Editing a nanobody against the flagellar chaperone FliS

The starting design is a nanobody that sits against a largely helical face of its target, the flagellar secretion chaperone FliS from Desulfitibacter.

Target sequence: MNAKLNAYKKNQVNTVSKEKLVLMLYDGAIKYLNKSLEVIDNNNPSEAHNHLISSQDIIIGLMSGINFEVGKLGEDLFNLYEYMHHRLVEANTTKDKDIVEEVLNMVKELREAWVQIIGTQKLQPKPYQDREAPATVAINQ

Starting nanobody: QVQLQESGGGLVQAGGSLRLSCAVSGITSSILLEYWYRQAPGKQRELVAIILSGGTTFYADSAKGRFTISRDNTKNTVYLQMDNLKPEDTAVYYCNAQTLGRQYWGQGTQVTVSS

Here is the predicted structure of the unmutated complex.
Amino acid sequence: MNAKLNAYKKNQVNTVSKEKLVLMLYDGAIKYLNKSLEVIDNNNPSEAHNHLISSQDIIIGLMSGINFEVGKLGEDLFNLYEYMHHRLVEANTTKDKDIVEEVLNMVKELREAWVQIIGTQKLQPKPYQDREAPATVAINQ
Amino acid sequence: QVQLQESGGGLVQAGGSLRLSCAVSGITSSILLEYWYRQAPGKQRELVAIILSGGTTFYADSAKGRFTISRDNTKNTVYLQMDNLKPEDTAVYYCNAQTLGRQYWGQGTQVTVSS
Repeated sequence: MNAKLNAYKKNQVNTVSKEKLVLMLYDGAIKYLNKSLEVIDNNNPSEAHNHLISSQDIIIGLMSGINFEVGKLGEDLFNLYEYMHHRLVEANTTKDKDIVEEVLNMVKELREAWVQIIGTQKLQPKPYQDREAPATVAINQ
Repeated sequence: QVQLQESGGGLVQAGGSLRLSCAVSGITSSILLEYWYRQAPGKQRELVAIILSGGTTFYADSAKGRFTISRDNTKNTVYLQMDNLKPEDTAVYYCNAQTLGRQYWGQGTQVTVSS
């Protein structure tokens, strides 16, 4: 009991720290992707390159924070980031705004999902999480 | 065995500067992200600065314009240059390094800024 409780508390601290870190990285990616869109149209490929490189760096940083202990969700998120990274490399090679906009929209959707997770943990930590006894697997943990 | 060792903390007067170091040893995987956070007594941990493997950096609002994170890959060391220090910067400062799927933390170094 105490060992599992201590592990849970440690995971919550790490999760909160990672969630704020992840939000800063998403906001950074949105910023650099928007900057790249602004300068591609202005025929400034060197500046667009720099912003797209920073965006790729951010996606790699996001991959480092994935918790693979959550199983399929972790694998799906890693594959999504890997796809996004691949698309940004192609966007930088071709200076294709449609690809940049594709990834930008994906980052915005991911950011919104993480904001909901943070809000649920702070504002409403499952007000009746044992109402119908959640899946007994979670209780046995 | 992986170790992160912070150093460079101490007592400094307001308006002064300190340079923190985080020496990393024993990591066999590529470090993809490193950051500093701090914790003052009775407060939650606060993210201070982030540096990514490609050199991209981010700062908390409280650190922007005063603090600079940097990395020397030949020494496997991350630095936090802290200028124009204020009493509210008093905290234990911790570094963190992340590889794919793993995090490592240091033991922390105390920074005390007197008025």

Numbering runs sequentially along each chain, not by an antibody scheme. The binder's CDR1 lies against target Leu21, Ile60, Gly61 and Ser64. CDR2 covers target Leu21, Met24, Leu25, Gly28 and Ile58 and hydrogen-bonds to Asp57. CDR3 reaches target Ser64, Phe68 and Phe78, while the framework adds contacts around Val13, Asn14 and Met24.

All structures and changes in binding here are computed, not measured. Each variant edits the binder in the working design, the best so far.

1. Problem: Binder Ser53, in CDR2, grazes target Asp57 and Ile60. Does changing serine 53 to lysine make the binder less sticky? Solution: Yes, it is predicted to be less sticky. No reliable pose emerges, so the cause is uncertain, but a nearby acid evidently does not guarantee lysine a welcome.

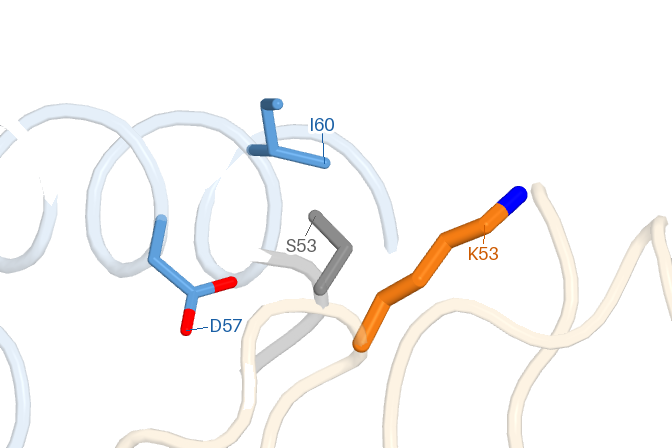
Serine 53 to lysine by target Asp57 and Ile60, with the old side chain gray, the new one orange and target residues blue. Each close-up shows one of several predicted models, with close polar atoms joined by dashes; the discussion ignores those that don't recur across predictions.

2. Problem: In CDR2, Phe58 rests on target Leu25, Gly28 and Ile58. How does phenylalanine 58 to leucine stack up against the working design? Solution: Far ahead in predicted binding, and it becomes the working design. Leucine keeps those contacts and adds target Met24, while binder Ile50 reaches Leu25 and binder Thr56 reaches target Ile58. The smaller, flexible side chain probably lets CDR2 settle closer.

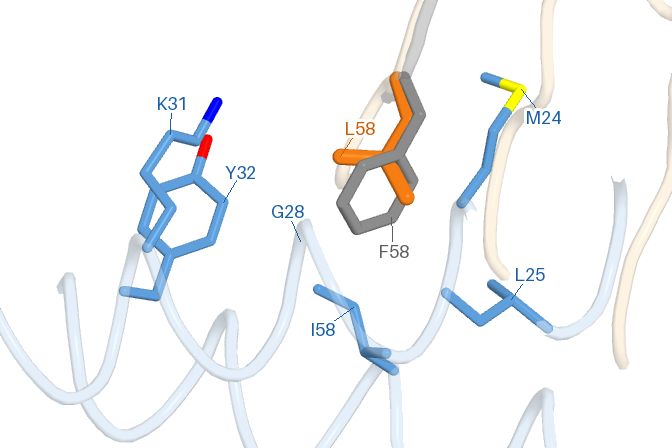
Phenylalanine 58 to leucine among target Met24, Leu25, Gly28 and Ile58, with the old binder laid onto the new pose.

3. Problem: Gln98, in CDR3, now only brushes target Leu21, Ser64 and Gly65. Does glutamine 98 to histidine improve affinity? Solution: No, predicted affinity drops sharply. Histidine lies against target Ile66, but its rigid ring may fit this spot less well than flexible glutamine.

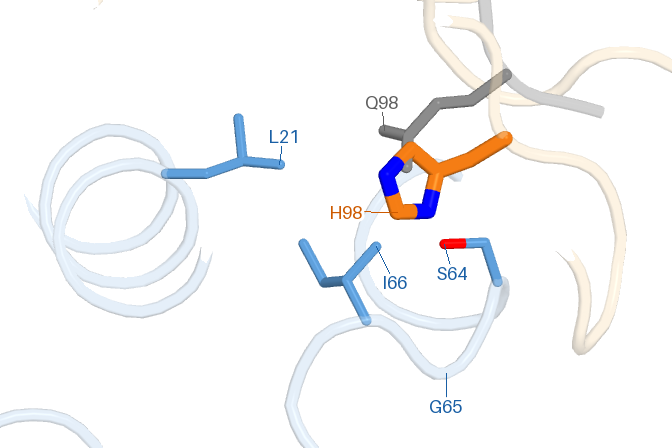
Glutamine 98 to histidine near target Leu21, Ser64, Gly65 and Ile66.

4. Problem: Binder Leu58 touches target Met24, Leu25, Gly28 and Ile58. Is binding gained or reduced with leucine 58 to isoleucine? Solution: Reduced, in the prediction. The side chain loses Met24 and Gly28, and the binder shifts, picking up target Val16 and Asn14 elsewhere. Branching nearer the backbone seems to fit this patch poorly.

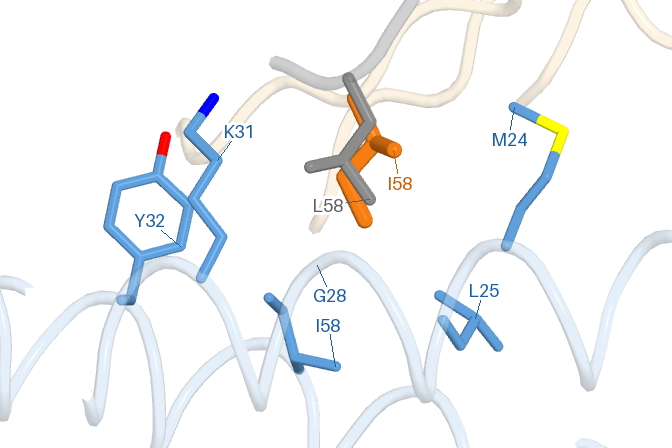
Leucine 58 to isoleucine among target Met24, Leu25, Gly28 and Ile58.

5. Problem: Tyr104, in CDR3, has no lasting contact with the target. With tyrosine 104 to asparagine, does the binder become less sticky? Solution: Yes, much less, by computation. Asparagine makes no lasting contact either, so contacts do not explain this. Tyrosine may support the loop's shape.

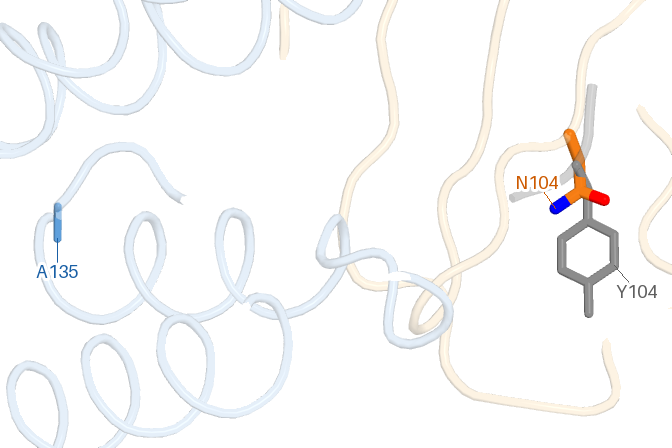
Tyrosine 104 to asparagine, with target Ala135.

6. Problem: Leu32 in CDR1 leans on target Ile60 and Ser64, and Thr99 in CDR3 skims Ser64. How does leucine 32 to alanine, with threonine 99 to glycine, compare with the working design? Solution: It falls behind in modelled binding. Both new residues only skim the target. Binder Gln98 moves against Ser64 and Gly65, but binder Ser53 loses a hydrogen bond it has in the working design with Asp57. Lost nonpolar surface or a looser loop could be responsible.

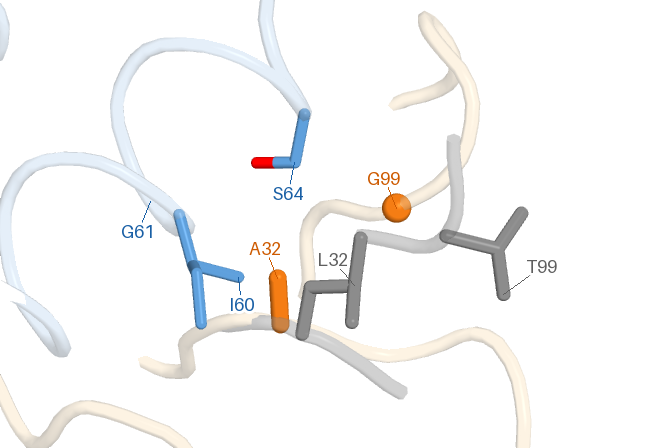
Leucine 32 to alanine and threonine 99 to glycine by target Ile60, Gly61 and Ser64.

7. Problem: Ile50, in CDR2, covers target Leu21, Met24 and Leu25, while Thr99 grazes Ser64. Does isoleucine 50 to methionine, with threonine 99 to phenylalanine, improve affinity? Solution: No, computed affinity drops steeply. Methionine keeps the same partners and phenylalanine finds none. Binder Leu33 loses target Gly61, and the Ser53 bond to target Asp57 goes. Neither edit can be blamed alone.

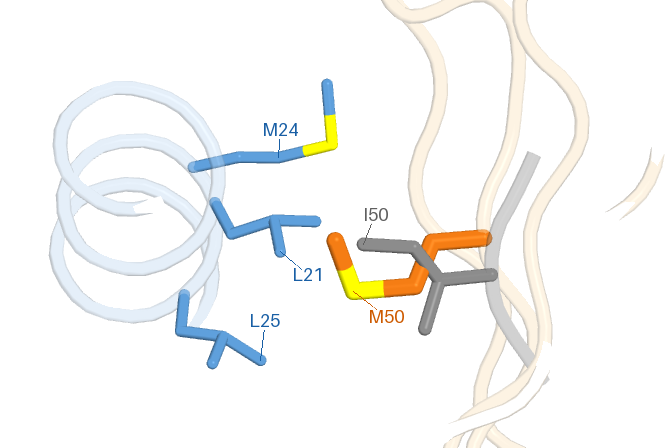
Isoleucine 50 to methionine against target Leu21, Met24 and Leu25.

8. Problem: Binder Leu32 lies on target Ile60 and Ser64. Is binding gained or reduced with leucine 32 to phenylalanine? Solution: A gain is predicted, and this becomes the working design. The ring keeps both partners, the pose shifts, and binder Leu100 reaches Ser64. A broader nonpolar face probably covers the helix better. The Ser53 bond to target Asp57 goes here too, so it appears dispensable.

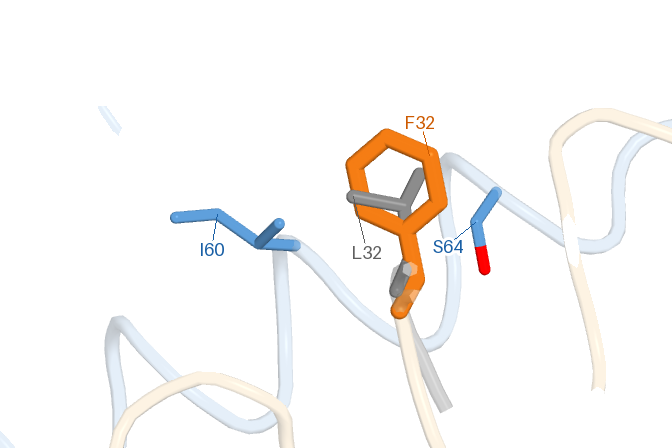
Leucine 32 to phenylalanine against target Ile60 and Ser64.

9. Problem: Leu52, in CDR2, nestles against target Leu25, Asp57 and Ile58. Does leucine 52 to phenylalanine make the binder less sticky? Solution: Yes, far less in the model. The ring adds target Gly61, and binder Trp105 meets Lys10, but binder Gly54 and Gly55 lose their backbone hydrogen bonds to Asp57. The extra bulk probably pushes that turn away.

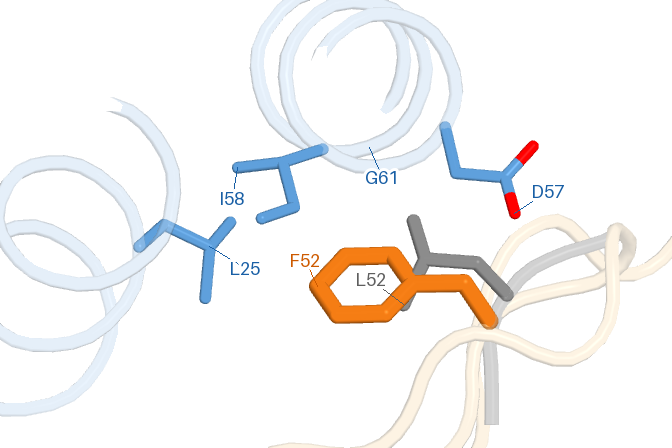
Leucine 52 to phenylalanine among target Leu25, Asp57, Ile58 and Gly61.

10. Problem: The same leucine borders the acidic target Asp57 as well as Leu25 and Ile58. How does leucine 52 to lysine stack up? Solution: Far behind the working design in predicted binding. The binder cannot be placed with confidence. Burying a charge against nonpolar residues may cost more than the acid repays.

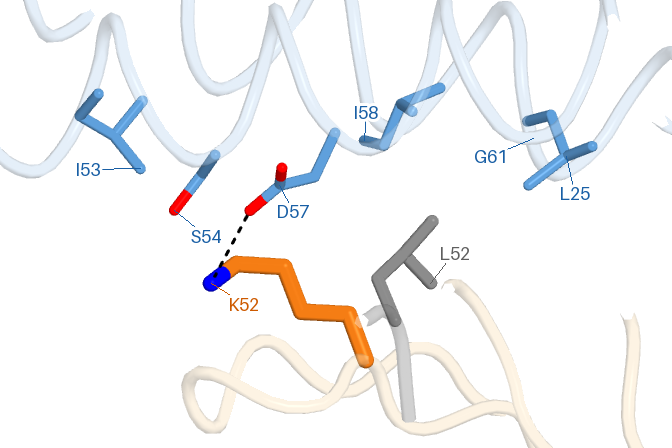
Leucine 52 to lysine near target Leu25, Asp57 and Ile58.

11. Problem: From those same contacts, does leucine 52 to arginine improve affinity? Solution: No, expected affinity falls heavily, and the pose is again uncertain. Taken together, the three replacements suggest a site that needs a nonpolar side chain of modest size.

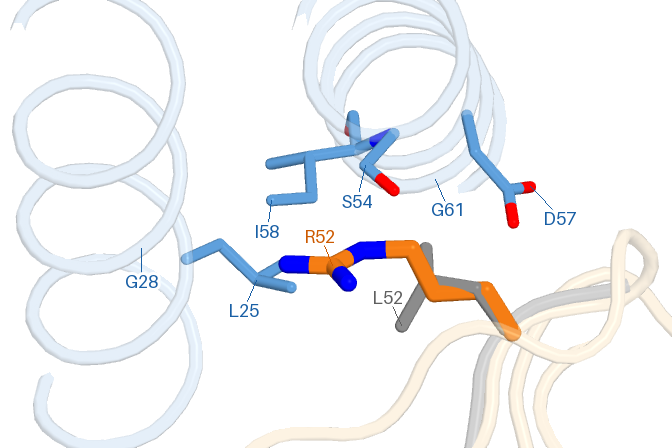
Leucine 52 to arginine near target Leu25, Asp57 and Ile58, with the variant laid onto the earlier pose.

12. Problem: Gly55 in CDR2 bonds through its backbone to target Asp57, and Gln103 in CDR3 brushes Leu21. Is binding gained or reduced with glycine 55 to tyrosine plus glutamine 103 to glutamate? Solution: Gained, as modelled, and both edits enter the working design. Tyrosine keeps the backbone bond, and glutamate lightly touches target Asn14 and Lys18. The pose shifts: binder Ile31 takes up target Ile60, Met63 and Ser64, while Phe32 lets go and Leu100 stops resting on Ser64. Attraction to Lys18 may help, but neither edit is tested alone.

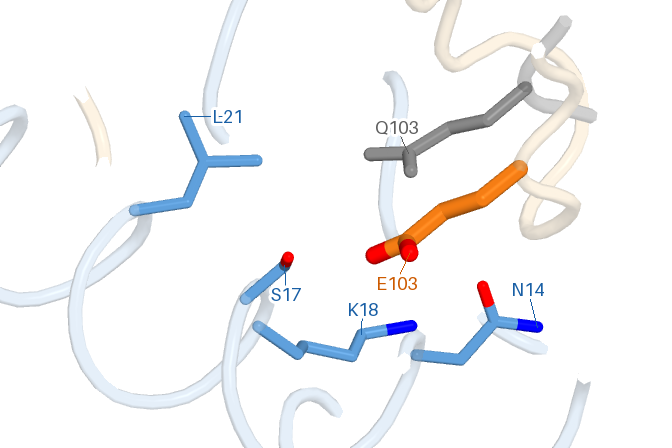
Glutamine 103 to glutamate near target Asn14, Ser17, Lys18 and Leu21.

13. Problem: Arg102, in CDR3, forms a salt bridge with target Glu69. Does arginine 102 to glycine make the binder less sticky? Solution: Yes, the predicted loss is large. Glycine makes no stable contact, and the binder shifts so that Phe32 replaces Ile31 on target Ile60 and Ser64. The charge pair probably helps anchor CDR3.

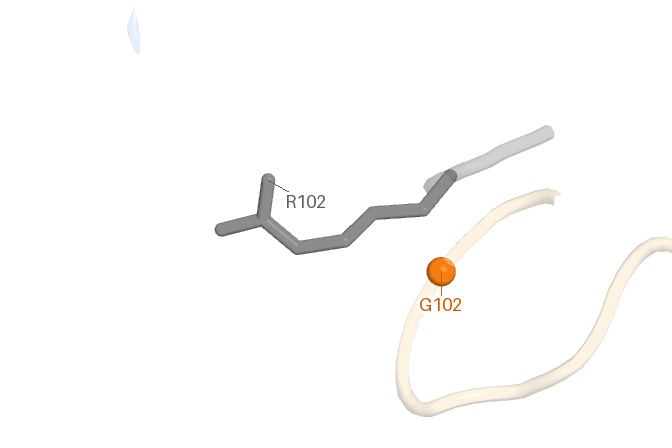
Arginine 102 to glycine, with the old binder laid onto the new pose and no target residue close enough to draw.

14. Problem: Binder Glu103 sits at the edge of target Asn14 and Lys18. How does glutamate 103 to arginine compare with the working design? Solution: Far behind in computed binding. Arginine presses against Lys18, bringing positive charges together, and binder Ile31, Leu33 and Leu47 lose target Phe78, Leu21 and Lys20 respectively. Repulsion is the likely cause.

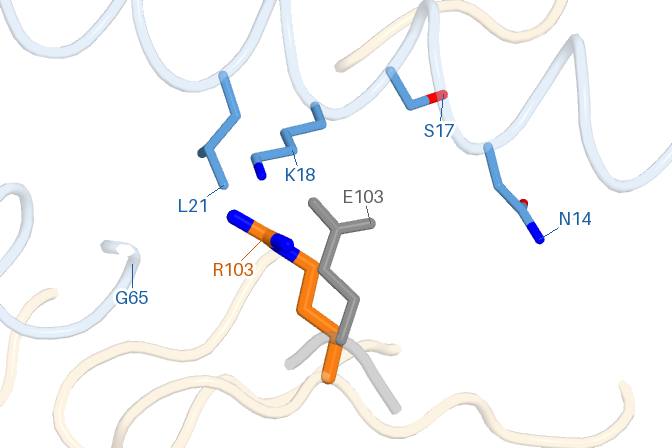
Glutamate 103 to arginine near target Asn14, Ser17 and Lys18.

15. Problem: Gly101, in CDR3, hydrogen-bonds backbone to backbone with target Ser64 and Ile66. Does glycine 101 to serine improve affinity? Solution: No, predicted affinity drops markedly. Serine still bonds to both, but the pose shifts and binder Phe32 again displaces Ile31. This close approach may need glycine's small size or backbone freedom.

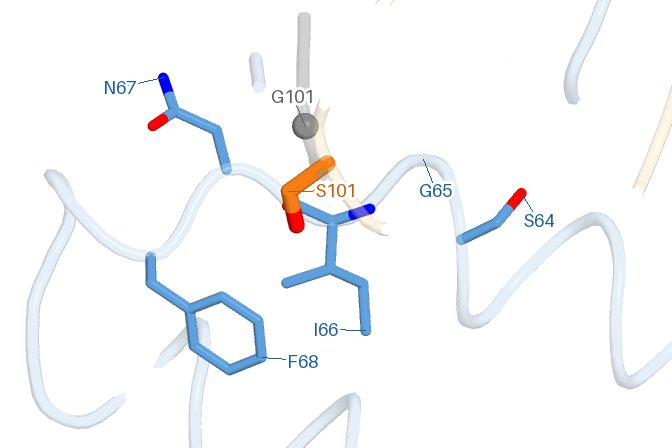
Glycine 101 to serine beside target Ser64, Gly65 and Ile66.

16. Problem: Thr56, in CDR2, touches target Tyr32, Ser54 and Ile58 and bonds to Asp57 through both backbone and side chain. Arg102 pairs with target Glu69. Is binding gained or reduced with threonine 56 to lysine plus arginine 102 to asparagine? Solution: Greatly reduced, the model says, with no trustworthy pose. The edits remove a snug hydroxyl and a charge pair, and either loss could suffice.

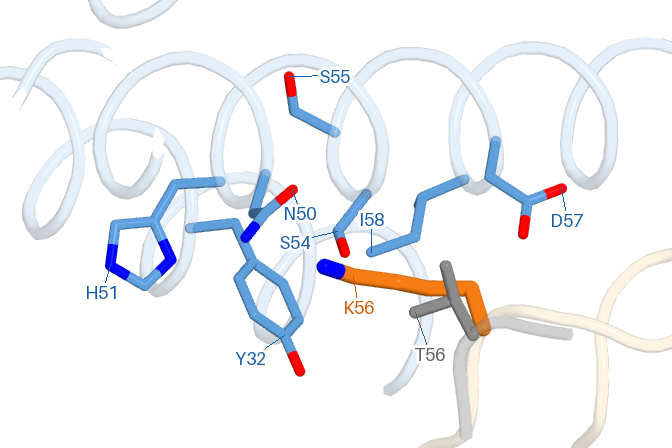
Threonine 56 to lysine near target Tyr32, Ser54, Asp57 and Ile58, with the variant laid onto the earlier pose.

17. Problem: Binder Leu58 still touches target Met24, Leu25, Gly28 and Ile58. Does leucine 58 to phenylalanine make the binder less sticky? Solution: Yes, it is expected to be less sticky. The ring misses Met24, the pose shifts, binder Leu33 loses Leu25, and binder Thr56 loses target Ser54 and Ile58. Again the ring seems to hold its neighbours off the surface.

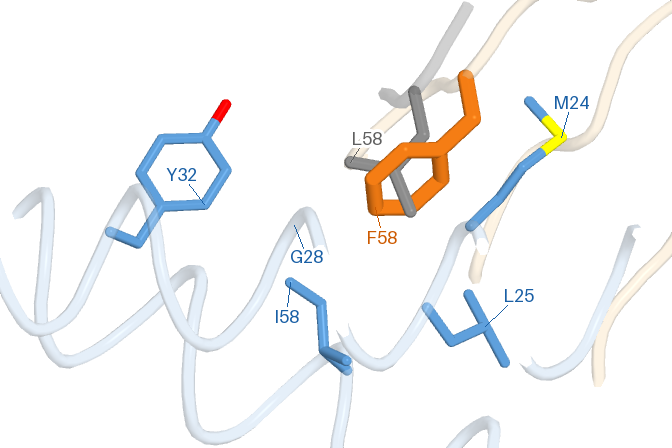
Leucine 58 to phenylalanine among target Met24, Leu25, Gly28 and Ile58.

The best design overall is variant 12, carrying phenylalanine 58 to leucine, leucine 32 to phenylalanine, glycine 55 to tyrosine and glutamine 103 to glutamate. Its interface is confidently modelled, and its predicted binding is far better than at the start.

Final nanobody: QVQLQESGGGLVQAGGSLRLSCAVSGITSSIFLEYWYRQAPGKQRELVAIILSGYTTLYADSAKGRFTISRDNTKNTVYLQMDNLKPEDTAVYYCNAQTLGREYWGQGTQVTVSS

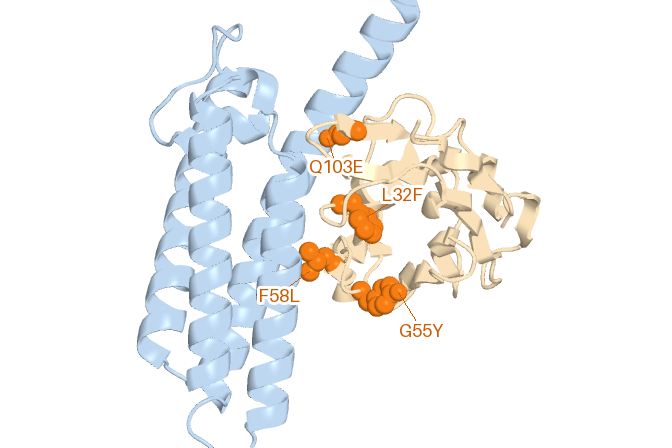
The final complex, with the target pale blue, the binder pale orange and the changed side chains as orange spheres.

What does this target want? The predictions favor medium aliphatic side chains over target Leu21, Met24, Leu25 and Ile58, supplied by binder Leu33, Leu47, Ile50, Leu52 and Leu58. At 58, leucine outdoes both phenylalanine and isoleucine. They favor nonpolar cover for target Ile60 and Ser64, first from binder Phe32 and finally from Ile31.

Around that core, they favor hydrogen bonds from binder residues 54 to 56 to target Asp57, glutamine at 98, glycine at 101 against the target backbone, arginine at 102 for target Glu69, and tyrosine at 104 despite its lack of contacts. They disfavor bulk or positive charge at binder position 52, lysine at 53, and arginine at 103, where glutamate appears the better neighbour for target Lys18.